# Side-chain swaps in a minibinder against SixA

The target was phosphohistidine phosphatase SixA from a Chloroflexota bacterium.

Target sequence: MAASQRSRCRGPRCRAGRSRPGGLPRLILYFLRHGDAGQRTTGPDDDTRQLSASGRASLRAAGPLWRRINLRPDVVISSPLPRAIQTADLLIKGIGLAFHPFADDRLLPGASWGDLAQAMASHGEARRVMFVGHIPDLTRAIQELTGAVSVRLRQGGVACVEFPGIPEPGSGELAWLLDPDLYGDDPRDGG

Starting binder sequence: MEFRVVPESLFNPDYIILEDERGRRIIIYRKNISPPNKYGFYPAYDEKDKKYYNIYPDGTAYDD

Predicted complex (target, then binder):
Amino acid sequence: MAASQRSRCRGPRCRAGRSRPGGLPRLILYFLRHGDAGQRTTGPDDDTRQLSASGRASLRAAGPLWRRINLRPDVVISSPLPRAIQTADLLIKGIGLAFHPFADDRLLPGASWGDLAQAMASHGEARRVMFVGHIPDLTRAIQELTGAVSVRLRQGGVACVEFPGIPEPGSGELAWLLDPDLYGDDPRDGG
Amino acid sequence: MEFRVVPESLFNPDYIILEDERGRRIIIYRKNISPPNKYGFYPAYDEKDKKYYNIYPDGTAYDD
Repeated sequence: MAASQRSRCRGPRCRAGRSRPGGLPRLILYFLRHGDAGQRTTGPDDDTRQLSASGRASLRAAGPLWRRINLRPDVVISSPLPRAIQTADLLIKGIGLAFHPFADDRLLPGASWGDLAQAMASHGEARRVMFVGHIPDLTRAIQELTGAVSVRLRQGGVACVEFPGIPEPGSGELAWLLDPDLYGDDPRDGG
Repeated sequence: MEFRVVPESLFNPDYIILEDERGRRIIIYRKNISPPNKYGFYPAYDEKDKKYYNIYPDGTAYDD
């Protein structure tokens, strides 16, 4: 169980993006919107709301699909709000990662791509970075990075943006975007 | 889902209208629009669907 993320690399595909001087390493960014948190129960304040039962069920059901498409971040950076952290935890468990999300205040509602980039910079060796957060923050970041006119990211949905190197505006390719309706049924009891 | 405040509805004294890209409309009564929160947007309650939206100063809005 020497379970660092680095020990999960296999063969030639584990050549990290530090292969040559002057070469630009590939970067993969994942954008995960927190899951369904149900109805706001007490008026306008929303910082404490947690994932609903249905939100948790949807995220648990996603594990098989996420594994099939090789969704595997090296680091997960999350808004500190409970619904975001809980979403991050369920994703990490669902794809079998052995680390915890990093809470970062720069991902609180209102985050710009600049804020996300600064949060990512704190994890300089990571090449597959997941952000867990809110809209329109995440969708605006995706639009800025890819040039997309419109991006719909539902609660619990996740987008994957790929870069040949440094994530400059307009340089990202939207590789895929998952709607939670694709996730299937919640796994029942252990079996 | 992204909504925009319908500009003409801003002149109505009792409510505003949010409209999504497909033309679906939500009526938000002004009594149900809160002062801006610490993130700078306005929580707004849709009595019909019992659901909150966040209205941004630029006229966009999002369901939570």

All structures and outcomes here were computed, and none rests on a measurement.

## 1. D63E/D64A

The binder's D63, in its last strand, hydrogen-bonded through its backbone to target R33, while the terminal D64 lay loosely against target R33, H34, R49, R83 and Q155. With D63E/D64A introduced, predicted affinity fell sharply relative to the parent sequence (the best design so far, here the starting one). No reliable pose emerged. Losing an acid beside several arginines may have mattered, but the swaps could not be separated.

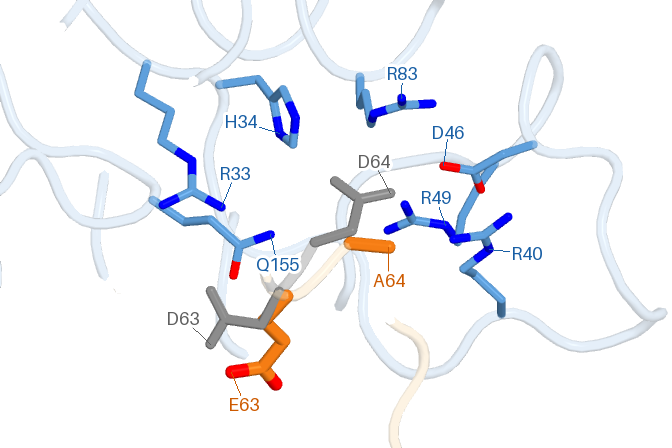
D63E/D64A overlaid on the parent pose near target R33, H34, R49 and R83, with old side chains gray, new ones orange and target residues blue. In every panel, a dashed line is a polar contact in that particular model; the discussion ignores those that don't recur across predictions.

## 2. K38R/Y56K

Binder loop residue K38 formed a salt bridge with target D47, and strand residue Y56 rested on target P136. The binder carrying K38R/Y56K was predicted to bind less well than the parent sequence. Its placement was uncertain. Arginine preserved the charge at 38, so replacing a ring with a flexible cation at 56 seemed the likelier cause.

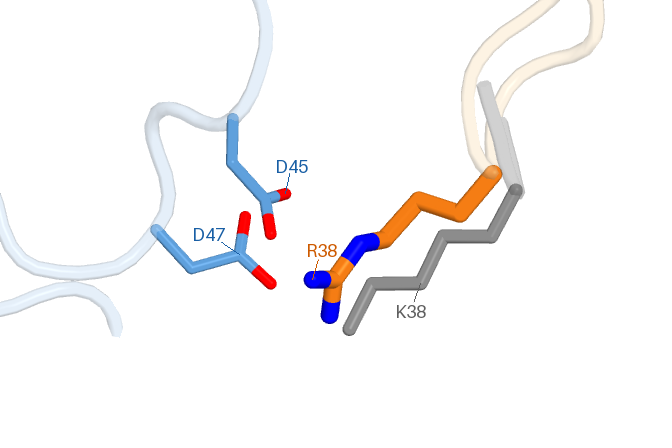
K38R overlaid on the parent pose, with target D45 and D47.

## 3. D64H

This round changed only the binder's terminal aspartate, which grazed the target's basic pocket around R33, R49 and R83. The D64H substitution greatly reduced predicted affinity and left no dependable pose. A bulky ring without negative charge probably suited this pocket poorly.

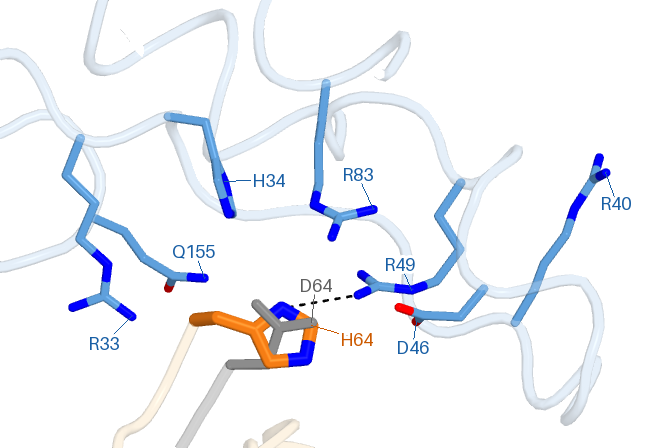
D64H with target R33, H34, R49 and R83.

## 4. Y62W

Binder Y62, in the last strand, lay against target I135 and P136. The prediction for Y62W was that binding went up. W62 packed on P136, and binder D64 gained contact with I135. The broader indole may have covered the proline better and helped seat the terminus. Y62W was carried forward.

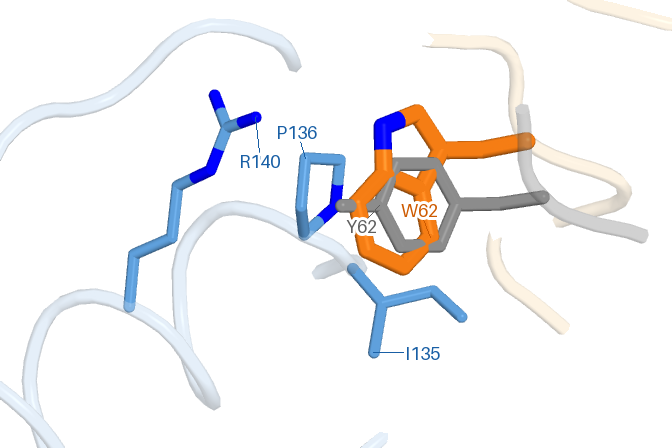
Y62W with target I135, P136 and R140.

## 5. Y56Q/D63E

Binder Y56 packed against target P136, while D63 now only brushed target R33. For predicted binding, Y56Q/D63E was very harmful, and the complex could not be modelled with confidence. Both swaps echoed earlier setbacks, removing the ring at 56 and lengthening the acid at 63, so either could have been responsible.

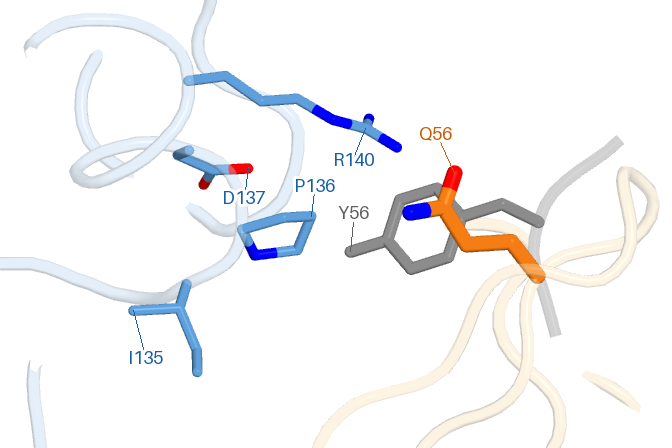
Y56Q with target I135, P136, D137 and R140.

## 6. K50D

The binder's strand residue K50 made glancing contact with target Q39, R40 and T41. With K50D introduced, modelled affinity fell. D50 found no stable partner, and nearby binder Y52 lost its backbone hydrogen bond to target R40 and its packing on G43 and P44. The charge reversal perhaps acted indirectly, by moving this strand against the target loop.

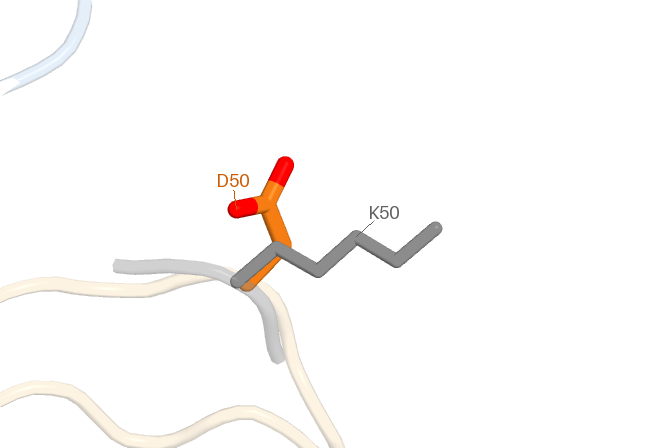
K50D, with the parent binder overlaid on the new pose and no target residue near enough to draw.

## 7. K51E/D64A

Binder strand residue K51 leaned on target Q39. D64 formed a salt bridge with target R33, hydrogen-bonded to H34 and H134, bonded through its backbone to R49 and touched I135. The K51E/D64A variant was predicted to fall far short of the parent sequence. No credible pose was found. Alanine could not supply the aspartate's polar side-chain contacts, although K51E may also have contributed.

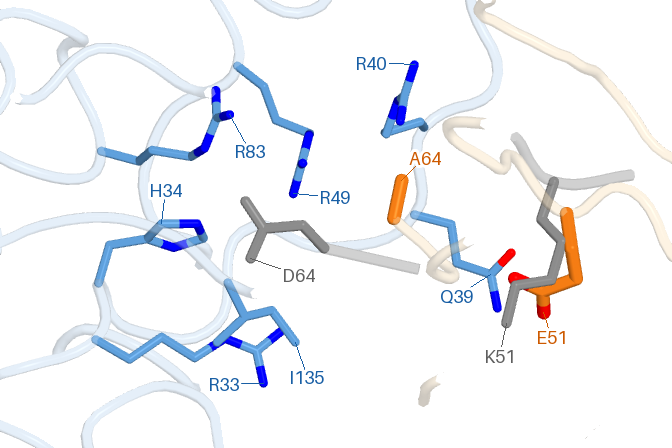
K51E/D64A overlaid on the parent pose, with target R33, H34, Q39, R49 and I135.

## 8. Y39P/D49E

Binder loop residue Y39 hydrogen-bonded to target D47 and packed on D47, L108 and P109, whereas binder D49 scarcely reached target Q39. The Y39P/D49E substitutions reduced predicted affinity. Neither new residue held a lasting contact, and binder K38 lost its salt bridge to D47. New contacts from binder F41 to target G110 and from the D64 backbone to target R83 did not compensate. Proline, which lacks tyrosine's reach and hydroxyl, was the more plausible cause.

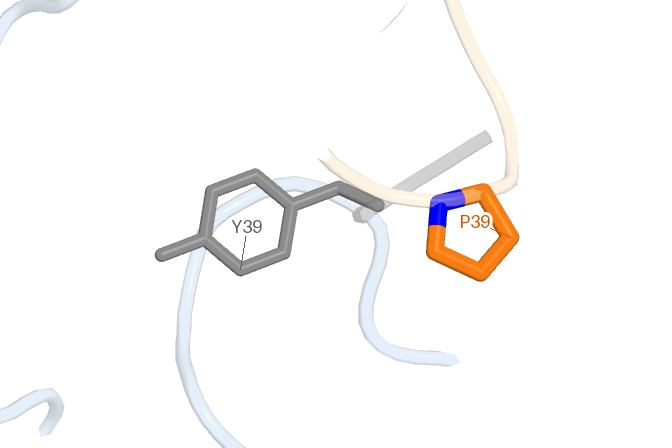
Y39P, with the parent binder overlaid on the new pose and no target residue near enough to draw.

## 9. D49R/D58T

Of these binder loop residues, D49 skimmed target Q39 and D58 formed a salt bridge with target R140. Predicted binding for D49R/D58T was down steeply, with no trustworthy pose. Threonine could not pair ionically with R140, and an added arginine may have been repelled by this arginine-rich surface.

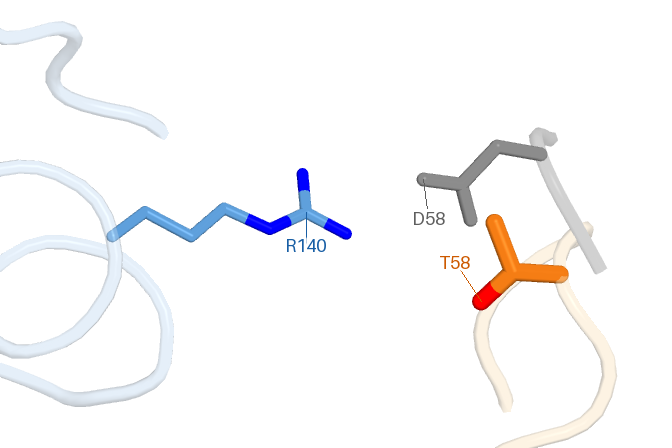
D58T with target R140.

## 10. D63Q

In the parent sequence, binder D63 touched target R33 only lightly. For modelled binding, D63Q was harmful. Q63 made a backbone hydrogen bond to R33, but binder P43 left target P44. Binder Y52 traded its contact with target G43 for Q39 and R49 and altered its hydrogen bonding to R40. A short acid probably suited this basic region better than a longer, neutral amide.

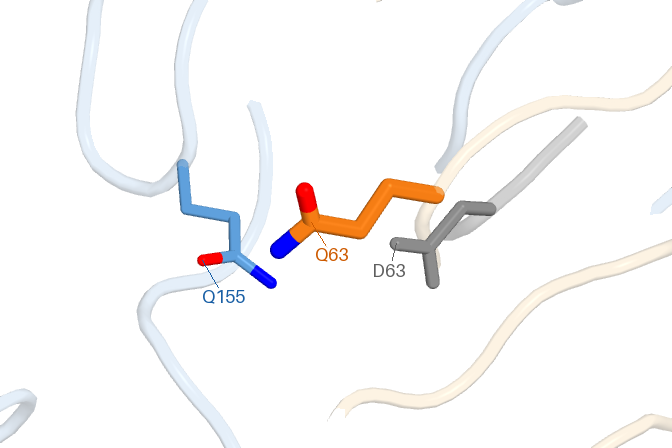
D63Q with target Q155.

## 11. S34A/F41I

Binder loop residues S34 and F41 respectively grazed target P44 and packed on target P109. With S34A/F41I introduced, predicted affinity rose greatly. The pose shifted, with A34 packing on P44 and I41 on both P109 and G110.

Binder K38 and Y39 gave up their contacts with target D47. Instead, K38 lay against target D105, Y39 hydrogen-bonded to the backbone of target R106, and binder N37 bonded to the backbone of P109. Compact nonpolar side chains may have let the loop settle more closely around P109, though neither swap could be credited alone. Both were carried forward.

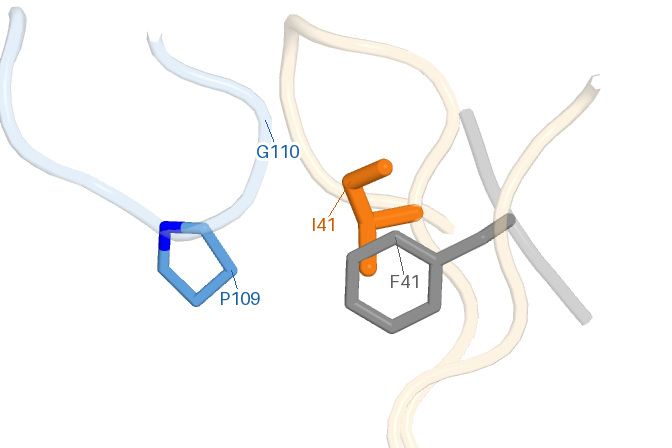
F41I with target P109 and G110.

## 12. T60S

Binder T60, in the last strand, only just reached target R140. The T60S variant was predicted to roughly match the parent sequence. S60 kept the same faint contact, suggesting that the methyl group added little. The swap was not kept.

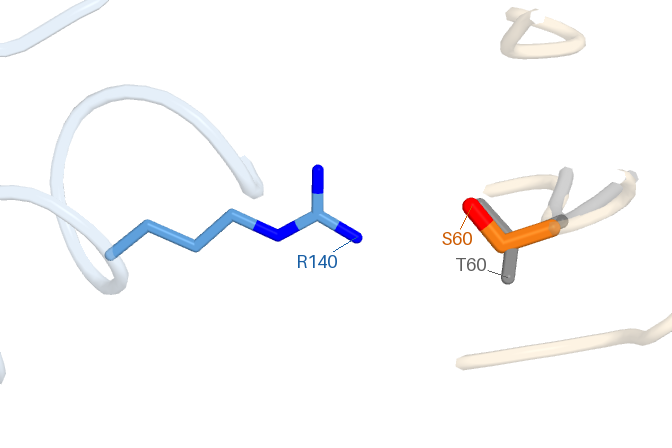
T60S with target R140.

## 13. N32I/I41F

Binder loop residue N32 brushed target P44, and I41 sat on target P109 and G110. The N32I/I41F substitutions strongly reduced predicted affinity, leaving the pose unresolved. Phenylalanine had been accommodated in earlier parents but may have been too large for the shifted pose. The loss of a polar group at 32 was another possible cause.

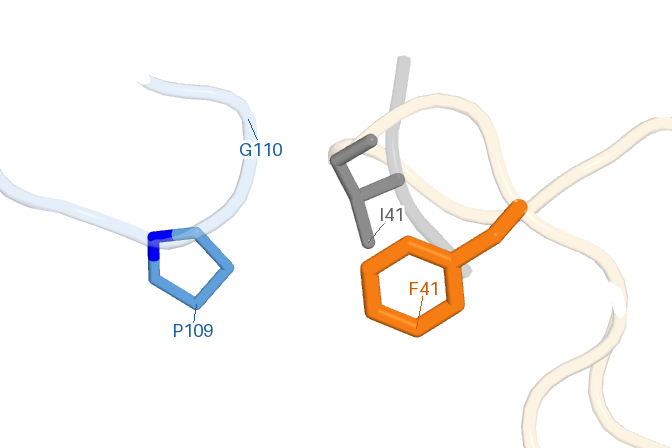
I41F with target P109 and G110.

## 14. P43K/D64E

Binder strand residue P43 packed on target D46. D64, also near that acid, formed salt bridges with target R49 and R83, a hydrogen bond with H34, and backbone bonds with R49 and Q155. Predicted binding for P43K/D64E was far down, and no convincing pose remained. Glutamate kept the charge but may have overfilled the pocket, or losing the rigid proline may have disturbed the strand.

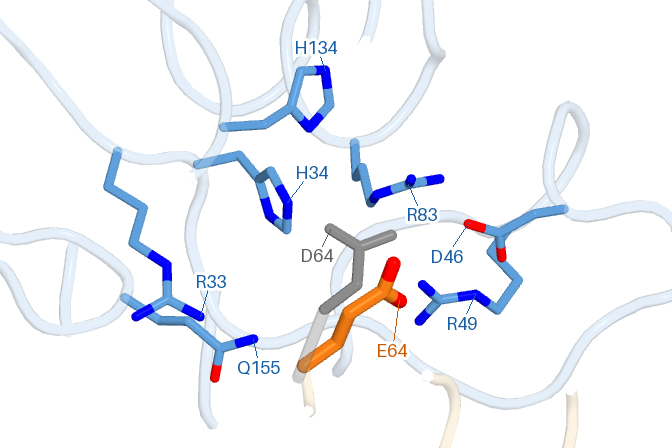
D64E overlaid on the parent pose, with target H34, D46, R49, R83 and Q155.

## 15. Y45T

The binder's strand residue Y45 had marginal contact with target Q39. For predicted binding, Y45T was essentially inconsequential. T45 hydrogen-bonded to target R40, while binder A34 lost its packing on target P44. These changes may have cancelled out, and the parent sequence was retained.

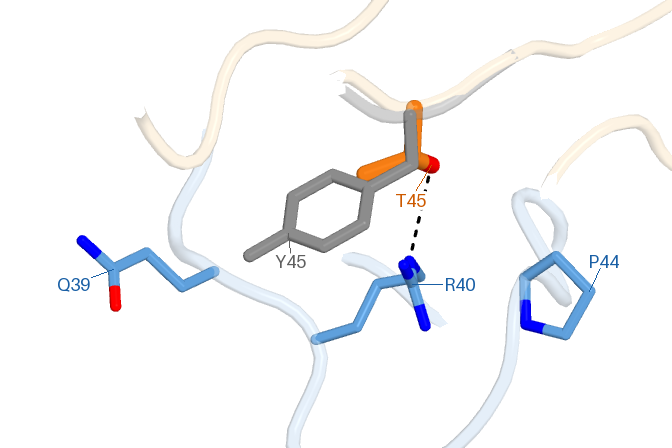
Y45T with target Q39, R40 and P44.

## 16. Y45F/D64G

Binder Y45 lay at the edge of target Q39, and D64 held its polar network with target H34, R49, R83 and Q155. With Y45F/D64G introduced, predicted affinity held about steady. F45 packed on target R40, and G64 made backbone hydrogen bonds to H34, R49 and R83, although binder D63 lost its backbone bond to target R33.

The aspartate side chain was therefore dispensable in this setting. Glycine's flexibility may have let the chain end, which carries its own carboxylate, satisfy the pocket, or F45 may have offset a loss. Neither swap was kept.

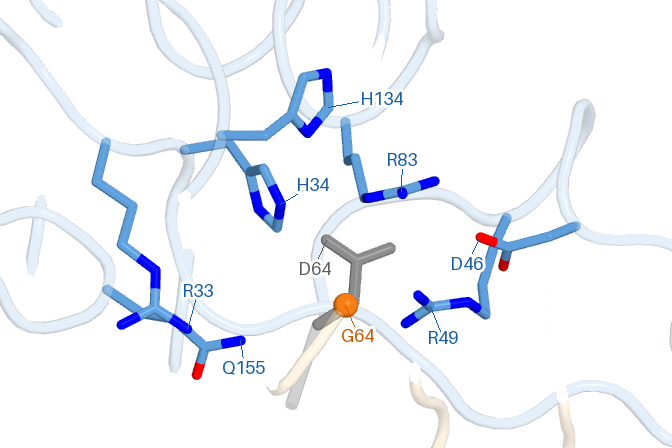
D64G with target H34, R49 and R83.

## 17. I41T/D64N

Binder I41 covered target P109 and G110, while D64 paired with target R49 and R83. The binder carrying I41T/D64N was predicted to bind far more weakly than the parent sequence, and it had no well-defined pose. Threonine put a hydroxyl on a nonpolar contact, and asparagine may have offered neither aspartate's charge nor glycine's freedom. Their shares could not be distinguished.

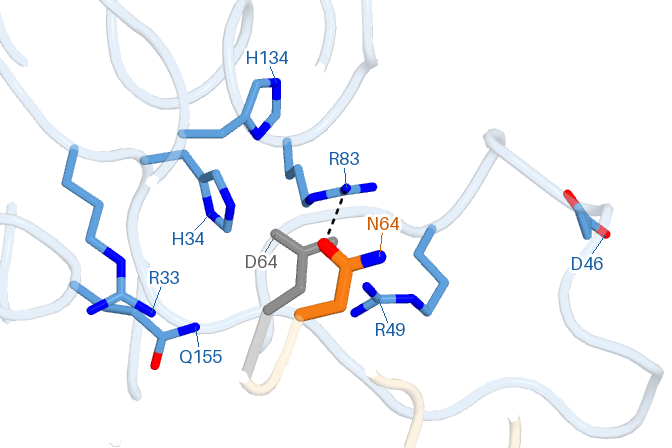
D64N with target H34, R49, R83 and Q155.

## Final design

The best design was the round 11 binder, carrying S34A/F41I/Y62W. It had a confidently modelled interface and was predicted to bind far better than the starting sequence.

Final binder sequence: MEFRVVPESLFNPDYIILEDERGRRIIIYRKNIAPPNKYGIYPAYDEKDKKYYNIYPDGTAWDD

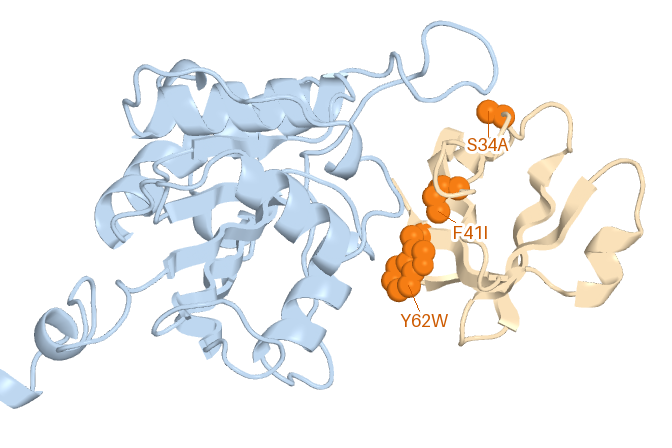
The final complex, with the target pale blue, the binder pale orange and side chains that differ from the start as orange spheres.

## What the predictions favored

The predictions favored a short, acidic binder terminus in the target's basic pocket, with D63 pairing with R33 and D64 with R49 and R83. Glycine at 64 was tolerated alongside Y45F, but every variant with alanine, histidine, glutamate or asparagine there fared much worse, although only histidine was tested alone.

They also favored aromatic cover of target P136 by binder W62 and Y56, with Y56 hydrogen-bonding to target D137, and an acid at binder 58 facing target R140. Compact nonpolar A34 and I41, introduced together, met target P44 and P109/G110. Binder Y39 combined packing and hydrogen bonds across target R106 to D115, and Y52, never varied, lay against target Q39, R40 and R49.

Binder positions 45 and 60 tolerated the swaps tried. The models argued against an acid at 50, glutamine at 63 and bulk at 64. Less directly, through paired swaps, they also disfavored lengthening the acid at 63, removing the rings at 39 and 56, losing the acid at 58, and replacing isoleucine at 41.